# Designing a minibinder for a CNH domain-containing protein

The target is a CNH domain-containing protein from flowering plants (Mesangiospermae), possibly just one domain of it.

Target sequence: MVHSAYDSFELLTDSPSKIESIESYGSKILLGCSDGSLRIYAPSQPPPLSQPDELRKEPYALERCVSGFAKKPLISMQVVESRELLLSLSESIALHRLPNFEAVAVITKAKGAHVFCWDEERGFLCFARQKRVCIFRHEGNSFL

Starting binder sequence: MSKEELRRFMEEALELAEEVLASRGLELPKKDIIVAEREGGIFRIYIDSDKNVFEFEAEEEEEQ

Predicted starting complex, target first:
């Protein structure tokens, strides 16, 4: 059975840090790493002519590595395409505007959370910290 | 807990909050903060609707 985390080509062989989370954004793959970096892979260009089997293309190549994206491991991520946002969980939940990954906000109330989810249908952000679950509804770009 | 468990918890808490609010002629506010705590199978739900805090015991409902 084919496992999506390990495609036919070894995409992960180029990662110098342990991968904590994976998300997709359009045709791109986002890797959240244990060193807090965000690695962005995009579909590969045509293979180099020097390869013996030019019909055999590597599916993705590293497009960008954002070192210092977070100070702690990026343990979870979620792309919210309807709002062009990336939500990422490290020490807290951070919001970045897509496609350029520009920082928007940090949800300080989520500091110490270990899991989160976003409900696009209703616009709720939910996260858990210890035994407490917080559910926020916000119509704007702030989750104060 | 897992992300799937968190989503299920959120859905259960929202259904219970909506039910309780409806019984009082109210509905979920658009911008309120809902905090739910679970202790021994009991939800304690706080809804900050215009700084009103509703605290009630939540019944756990499991889908069949």
């Amino acid at each position: 059975m084919v496992h999506s985390a390990y495609d036919s080509f070894e995409l992960l062989t180029d990662s110098p840090s342990k991968i904590e989370s994976i998300e997709s954004y359009g045709s791109k793959i986002l890797l959240g790493c244990s060193d807090g970096s965000l690695r962005i892979y995009a579909p590969s260009q045509p293979p180099p002519l020097s390869q013996p089997d030019e019909l055999r293309k590597e599916p993705y190549a590293l497009e960008r590595c954002v070192s210092g994206f977070a100070k702690k491991p990026l343990i979870s991520m979620q792309v919210v395409e309807s709002r062009e946002l990336l939500l990422s969980l490290s020490e807290s939940i951070a919001l970045h505007r897509l496609p350029n990954f520009e920082a928007v906000a940090v949800i300080t109330k989520a500091k110490g959370a270990h899991v989160f989810c976003w409900d696009e249908e209703r616009g709720f952000l939910c996260f858990a910290r210890q035994k407490r679950v917080c559910i926020f509804r916000h119509e704007g770009n702030s989750f104060l | 807990m897992s992300k799937e468990e968190l989503r299920r918890f959120m859905e259960e808490a929202l259904e219970l909050a909506e039910e309780v609010l409806a019984s009082r002629g109210l509905e979920l506010p658009k911008k309120d903060i809902i905090v739910a705590e679970r202790e021994g199978g009991i939800f304690r739900i706080y809804i900050d609707s215009d700084k009103n805090v509703f605290e009630f015991e939540a019944e756990e409902e499991e889908e069949q």

The site lies mainly on target strands, where hydrophobic Val115, Phe124, Cys126, Val133 and Ile135 are bordered by charged residues such as Asp119, Arg132 and Arg137. The 64-residue binder meets it with its first helix and first strand.

All structures and binding changes here are computed predictions, unconfirmed by measurement. Each variant adds binder mutations to the best design so far, called the template, and is compared with it.

## Variant 1

Does the Leu14Phe, Ala36Leu variant retain, exceed or fall short of the template's predicted binding?

It falls far short. In the template, helix residue Leu14 rests against target Phe124 and Ile135, while strand residue Ala36 forms a backbone hydrogen bond with target Val133. Both replacements are bulkier and may crowd the interface, although the variant cannot be placed reliably enough to tell.

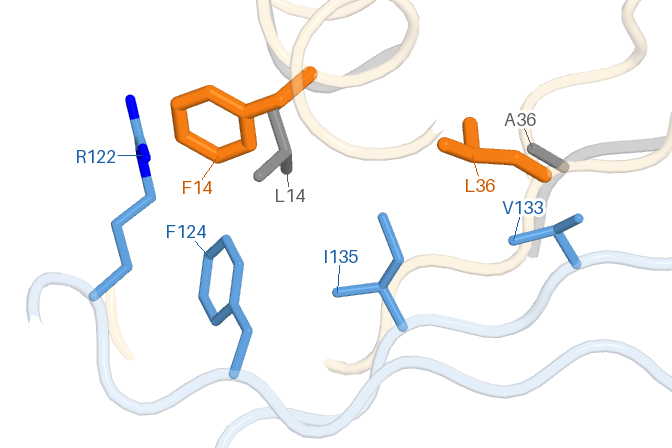
Leu14Phe and Ala36Leu near target Phe124, Val133 and Ile135, with old side chains gray, new ones orange and target residues blue. In every panel, a dashed line is a polar contact in that particular model; the discussion ignores those that don't recur across predictions.

## Variant 2

Can Leu6Arg, Glu18Asp and Ile33Val be regarded as beneficial for engaging the target?

No, they are predicted to be highly detrimental, leaving no dependable pose. The binder's Leu6 normally nestles among target Val115, Phe116, Cys117, Cys126, Phe127 and Val133, a largely nonpolar patch that probably accommodates a charge poorly. Shortening strand residue Ile33 may also cost contact with target Phe136, whereas helix residue Glu18 has no steady contact to lose.

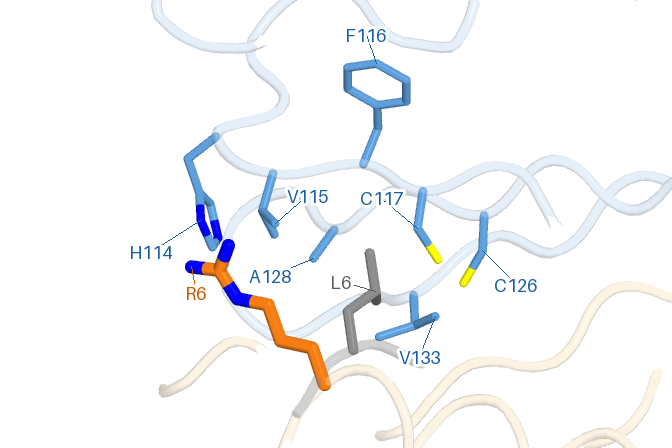
Leu6Arg, overlaid on the template's pose, near target Val115, Cys117, Cys126 and Val133.

## Variant 3

Is the Leu6Asn, Leu28Phe variant expected to bind less or more avidly than the template?

Far less avidly, and its placement is uncertain. Asparagine is close to leucine in size, but its polar amide is probably a poor match for the patch around target Cys126. Binder loop residue Leu28 only grazes target Arg137 in the template.

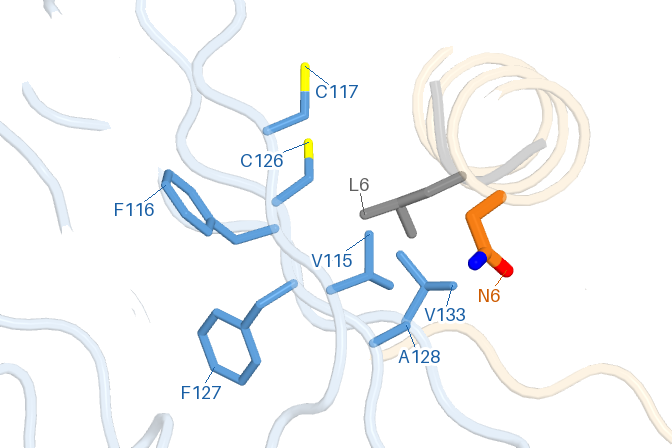
Leu6Asn beside target Val115, Phe116, Cys126 and Val133.

## Variant 4

Do Lys3Met and Leu14Lys undermine what the template already does well?

Yes, they severely undermine predicted binding, and no clear pose emerges. Methionine cannot reproduce the hydrogen bond from helix residue Lys3, which also touches target Cys117, to target Ser76. Leu14Lys puts a charge where leucine covers target Phe124 and Ile135, plausibly a greater cost.

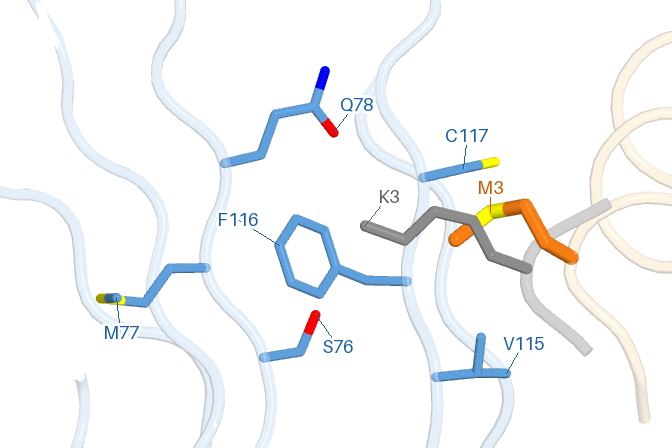
Lys3Met near target Ser76, Val115 and Cys117.

## Variant 5

With Leu6Lys, Phe9Lys and Glu37Asp, does predicted binding match, exceed or fall short of the template's?

It falls far short, with the binder's position unresolved. Helix residues Leu6 and Phe9 both lie against target Val133 in the template, so the lysines put charge on a hydrophobic face. Aspartate keeps the charge of strand residue Glu37 but may be too short to preserve its salt bridge with target Arg132.

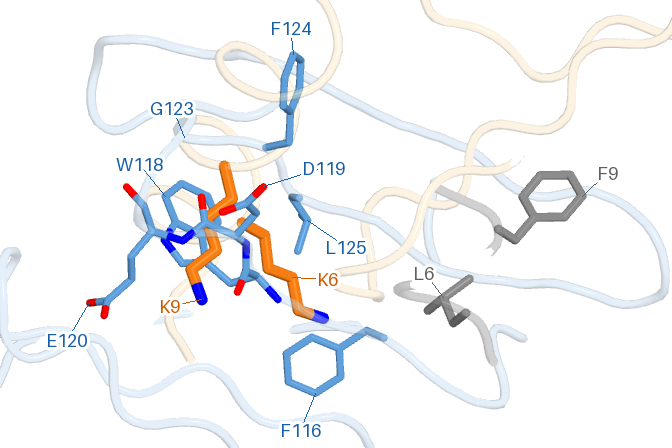
Leu6Lys and Phe9Lys, overlaid on the template's pose, with target Phe116, Trp118, Asp119 and Phe124.

## Variant 6

Are Leu6Ala, Ile33Arg and Glu37Trp beneficial for engaging the target?

No, they are computed to be strongly detrimental. Alanine offers little to fill the space that binder Leu6 occupies, arginine replaces a nonpolar partner of target Phe136, and tryptophan cannot form a salt bridge with target Arg132. Any of these could explain why no reliable complex appears.

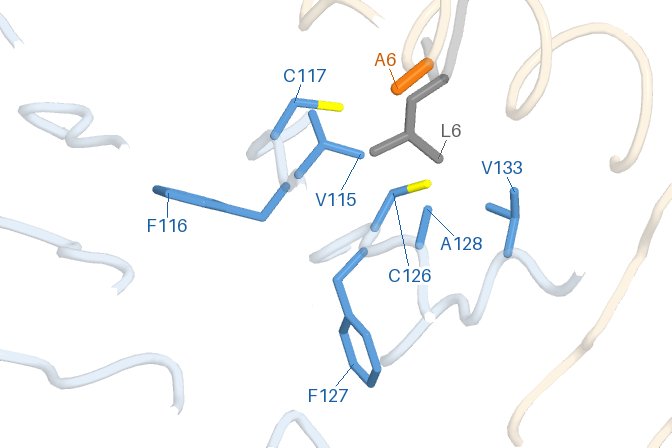
Leu6Ala facing target Val115, Cys117, Cys126 and Val133.

## Variant 7

Would you expect the Leu6Val, Ile34Val variant to bind less or more avidly than the template?

Less avidly, by prediction, and without a trustworthy pose. Strand residue Ile34 normally meets target Ile135 through both side-chain contact and backbone hydrogen bonding, while binder Leu6 reaches toward target Cys126. Each mutation removes just one carbon, suggesting that reach and shape matter as well as hydrophobicity.

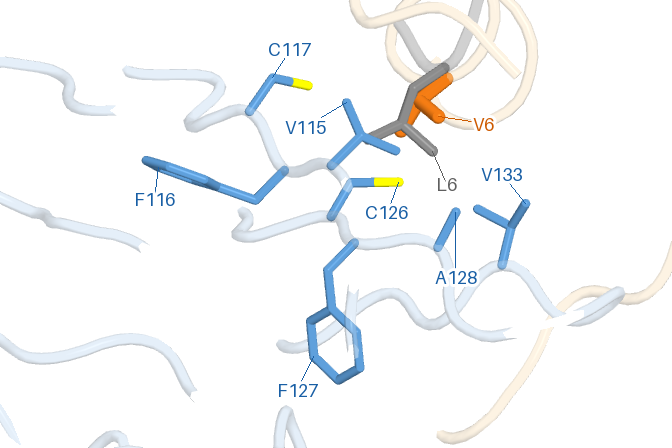
Leu6Val beside target Val115, Cys126, Phe127 and Val133.

## Variant 8

Do Glu18Tyr, Ala36Leu and Glu37Pro undermine the template's hold on the target?

Yes, the modelled hold is greatly weakened, with no settled placement. Proline removes the salt bridge to target Arg132 and may distort the binder strand beside Ala36, whose backbone pairs with target Val133. The larger Leu36 could add crowding, while binder Glu18 has no lasting target contact to give up.

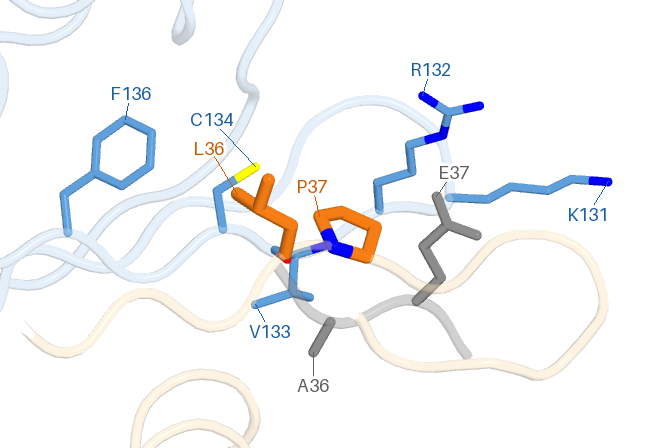
Glu37Pro and Ala36Leu alongside target Arg132, Val133 and Cys134.

## Variant 9

Does the Lys3Pro, Arg7Ile, Asp32Asn variant retain, exceed or fall short of the template's computed binding?

It falls short, and its pose is uncertain. The helix gives up the side chains that hydrogen-bond to target Ser76 (Lys3) and to the backbone of target Trp118 (Arg7), and proline may alter its first turn. Strand residue Asp32 only brushes target Arg137 in the template.

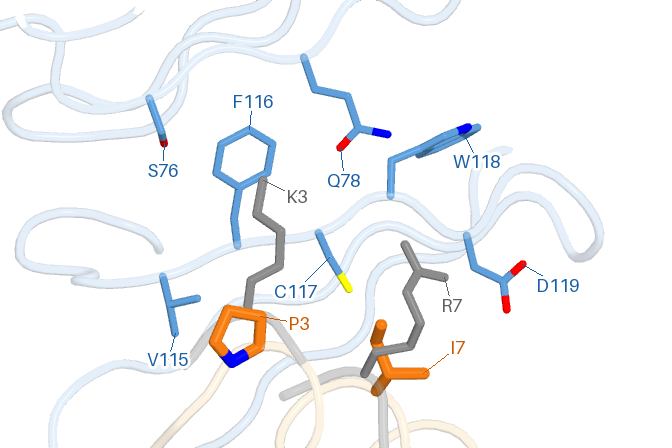
Lys3Pro and Arg7Ile near target Ser76, Cys117 and Trp118.

## Variant 10

Can Met1Ile, Lys3Leu and Glu37Val be considered beneficial?

No, they are predicted to be detrimental, and the binder cannot be confidently positioned. In the template, binder Met1 skims target His114, Val115 and Ala128, Lys3 hydrogen-bonds to target Ser76, and Glu37 pairs with target Arg132. Losing that salt bridge is a plausible cause, though it is not tested alone.

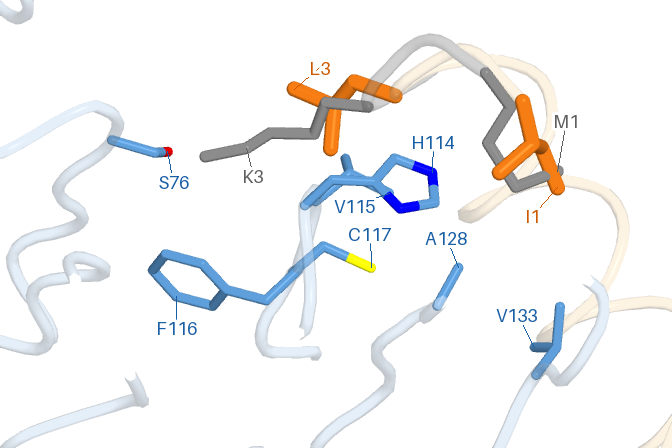
Lys3Leu and Met1Ile near target Ser76, His114, Val115 and Ala128.

## Variant 11

Is the Lys31Asn, Asp32Phe variant predicted to bind less or more avidly than the template?

More avidly, so it becomes the template. Both original residues make only glancing contact with target Arg137. Now loop residue Asn31 hydrogen-bonds to the backbone of target Glu139, while Phe32 lies against target Phe124, Ile135, Phe136 and Arg137 and pairs backbones with that arginine. Longer strand pairing and more nonpolar burial probably outweigh a new like-charge approach between binder Glu11 and target Asp119.

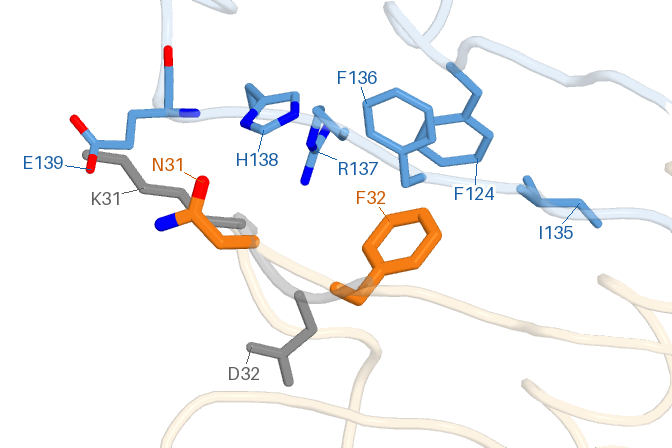
Asp32Phe and Lys31Asn beside target Phe124, Ile135, Arg137 and Glu139.

## Variant 12

Do Leu6Ala and Ile34Val undermine what the new template does well?

Yes, predicted binding drops sharply. Binder Val34 keeps isoleucine's contacts with target Ile135, but Ala6 scarcely reaches target Val115 and Cys126, which suggests that the patch leucine filled is left underpacked. Binder Arg7 also loses contact with target Cys117. New contacts from binder Met1 to target Val133 and from binder Glu39 to target Lys131 do not compensate.

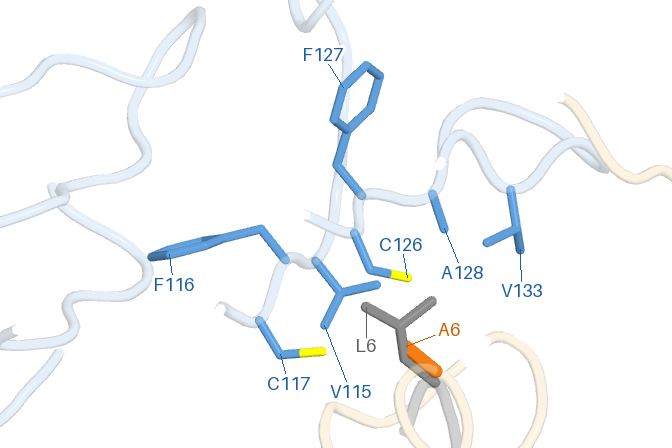
Leu6Ala opposite target Val115, Phe116, Cys126 and Val133.

## Variant 13

With Met10Arg, Lys30Arg and Ile34Met, does predicted binding match, exceed or fall short of the template's?

It exceeds it, and all three mutations carry forward. Loop residue Arg30 keeps a backbone hydrogen bond to target Arg137 and adds a salt bridge with target Glu139, a possible source of the gain. Binder Met34 preserves the contacts with target Ile135. Helix residue Arg10, like methionine, touches target Cys126 and Ile135, presumably through its hydrocarbon stem, but leaves target Asp119 and nears the like charge of target Arg122. Binder Lys3 loses contact with target Cys117.

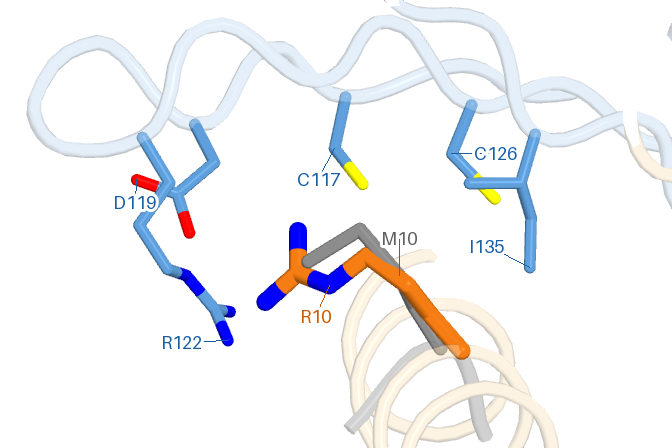
Met10Arg among target Asp119, Arg122, Cys126 and Ile135.

## Variant 14

Can Lys3Ile, Leu6Val and Met34Trp be regarded as beneficial?

No, they are modelled as highly detrimental, with no convincing pose. Isoleucine cannot keep the hydrogen bond to target Ser76, valine may again underfill the patch around target Cys126, and tryptophan may be too bulky beside target Ile135.

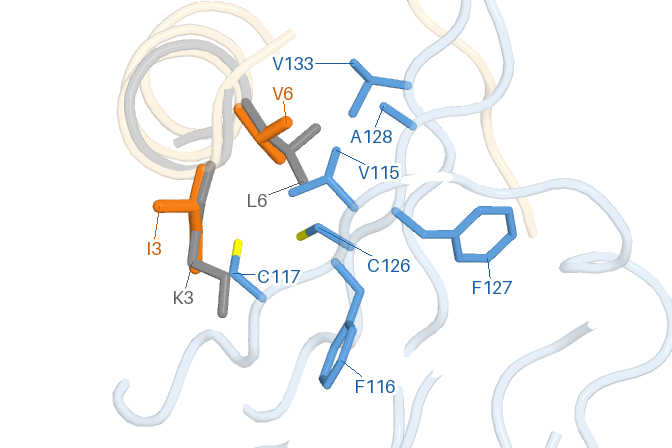
Leu6Val and Lys3Ile near target Val115, Cys117 and Cys126.

## Variant 15

Should the Phe9His, Phe32Val, Glu37Arg variant bind less or more avidly than the template?

Far less avidly, according to the prediction, which leaves its placement unclear. Histidine offers target Val133 a more polar partner, and valine has less surface than binder Phe32 to cover target Phe124 and Ile135. Glu37Arg probably turns attraction to target Arg132 into repulsion.

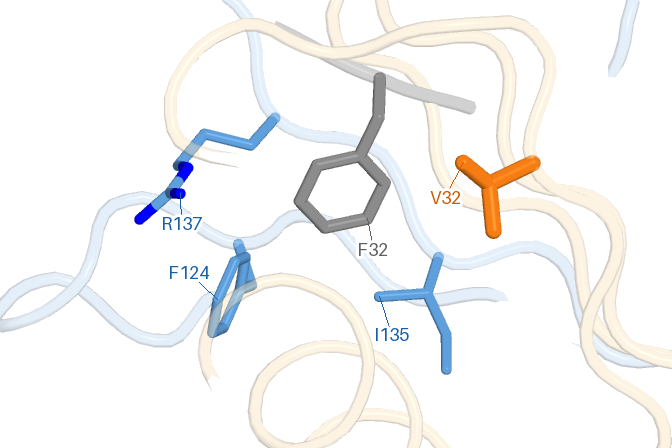
Phe32Val, overlaid on the template's pose, beside target Phe124, Ile135 and Arg137.

## Variant 16

Do Lys3Leu and Leu28Phe undermine the template's predicted binding?

No, they build on it, and both are kept. Binder Leu3 stays against target Val115 but forfeits the hydrogen bond to target Ser76. Binder Phe28 has no steady contact where leucine grazed target Arg137. Binder Arg7 loses contact with target Cys117, and binder Pro29 its hydrogen bond to target Arg137. These contacts do not explain the gain. Both mutations appear earlier in losing variants, so a combination's result need not hold for each member.

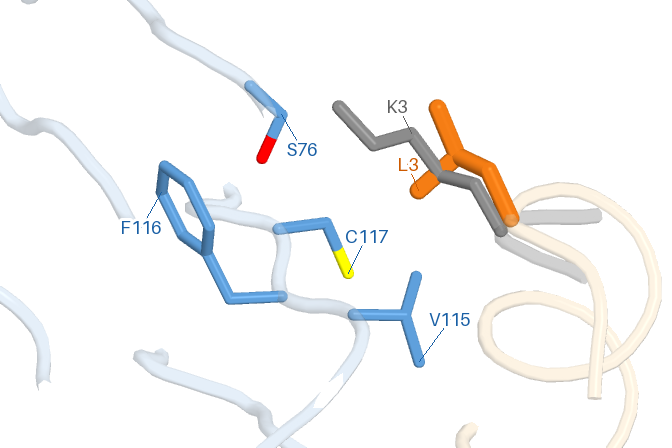
Lys3Leu near target Ser76, Val115, Phe116 and Cys117.

## Variant 17

Does the Glu12Ala, Phe32Tyr, Ile33Glu variant retain, exceed or fall short of the template's predicted binding?

It exceeds it, and the mutations are kept. Strand residue Glu33 still touches target Phe136 and adds a salt bridge with target Lys109 and a hydrogen bond to target His138, a polar match that may underlie the gain. Binder Tyr32 keeps target Ile135 and Arg137 as partners but loses Phe124 and Phe136. Meanwhile, binder Arg10 gains contact with target Phe124, and binder Val35 with target Cys134. Helix position 12 has no steady target contact before or after.

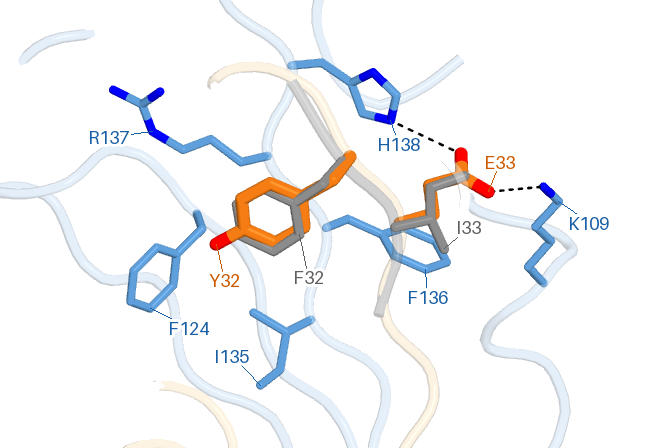
Phe32Tyr and Ile33Glu beside target Lys109, Ile135, Phe136, Arg137 and His138.

## What this target wants from a binder

Variant 17 is the best design overall, predicted to bind far better than the start. It carries Lys3Leu, Met10Arg, Glu12Ala, Leu28Phe, Lys30Arg, Lys31Asn, Asp32Tyr, Ile33Glu and Ile34Met.

Final binder sequence: MSLEELRRFREAALELAEEVLASRGLEFPRNYEMVAEREGGIFRIYIDSDKNVFEFEAEEEEEQ

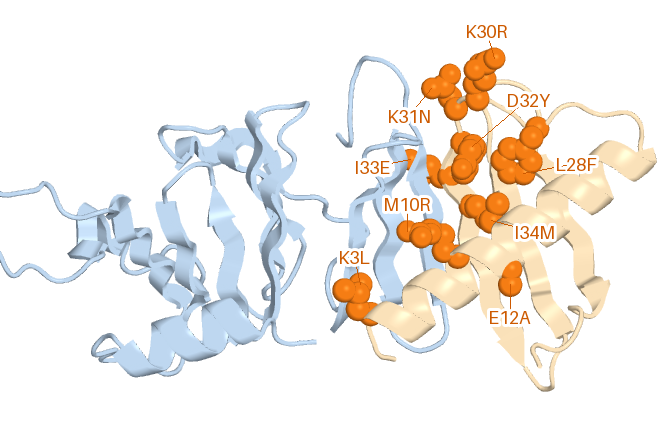
The final complex, with the target pale blue, the binder pale orange and side chains that differ from the start as orange spheres.

Because every variant combines mutations, preferences at single positions are inferences. On the binder helix, the predictions favor leucine at position 6 for the patch around target Cys126, since every variant replacing it fares worse. Binder Phe9 and Leu14 extend this nonpolar face, position 3 accepts leucine, and position 10 suits a long side chain reaching target Cys126 and Ile135.

Along the binder strand, they favor backbone pairing at positions 32, 34 and 36, with an aromatic ring at 32, isoleucine or methionine at 34 and a small alanine at 36. Around this core they favor complementary polar groups: binder Arg30 and Asn31 for target Glu139, binder Glu33 for target Lys109 and His138, and binder Glu37 for target Arg132.

The predictions argue against shortened, polar or charged residues at binder position 6, lysine at 9 or 14, much added bulk at 34 or 36, and giving up the glutamate at 37.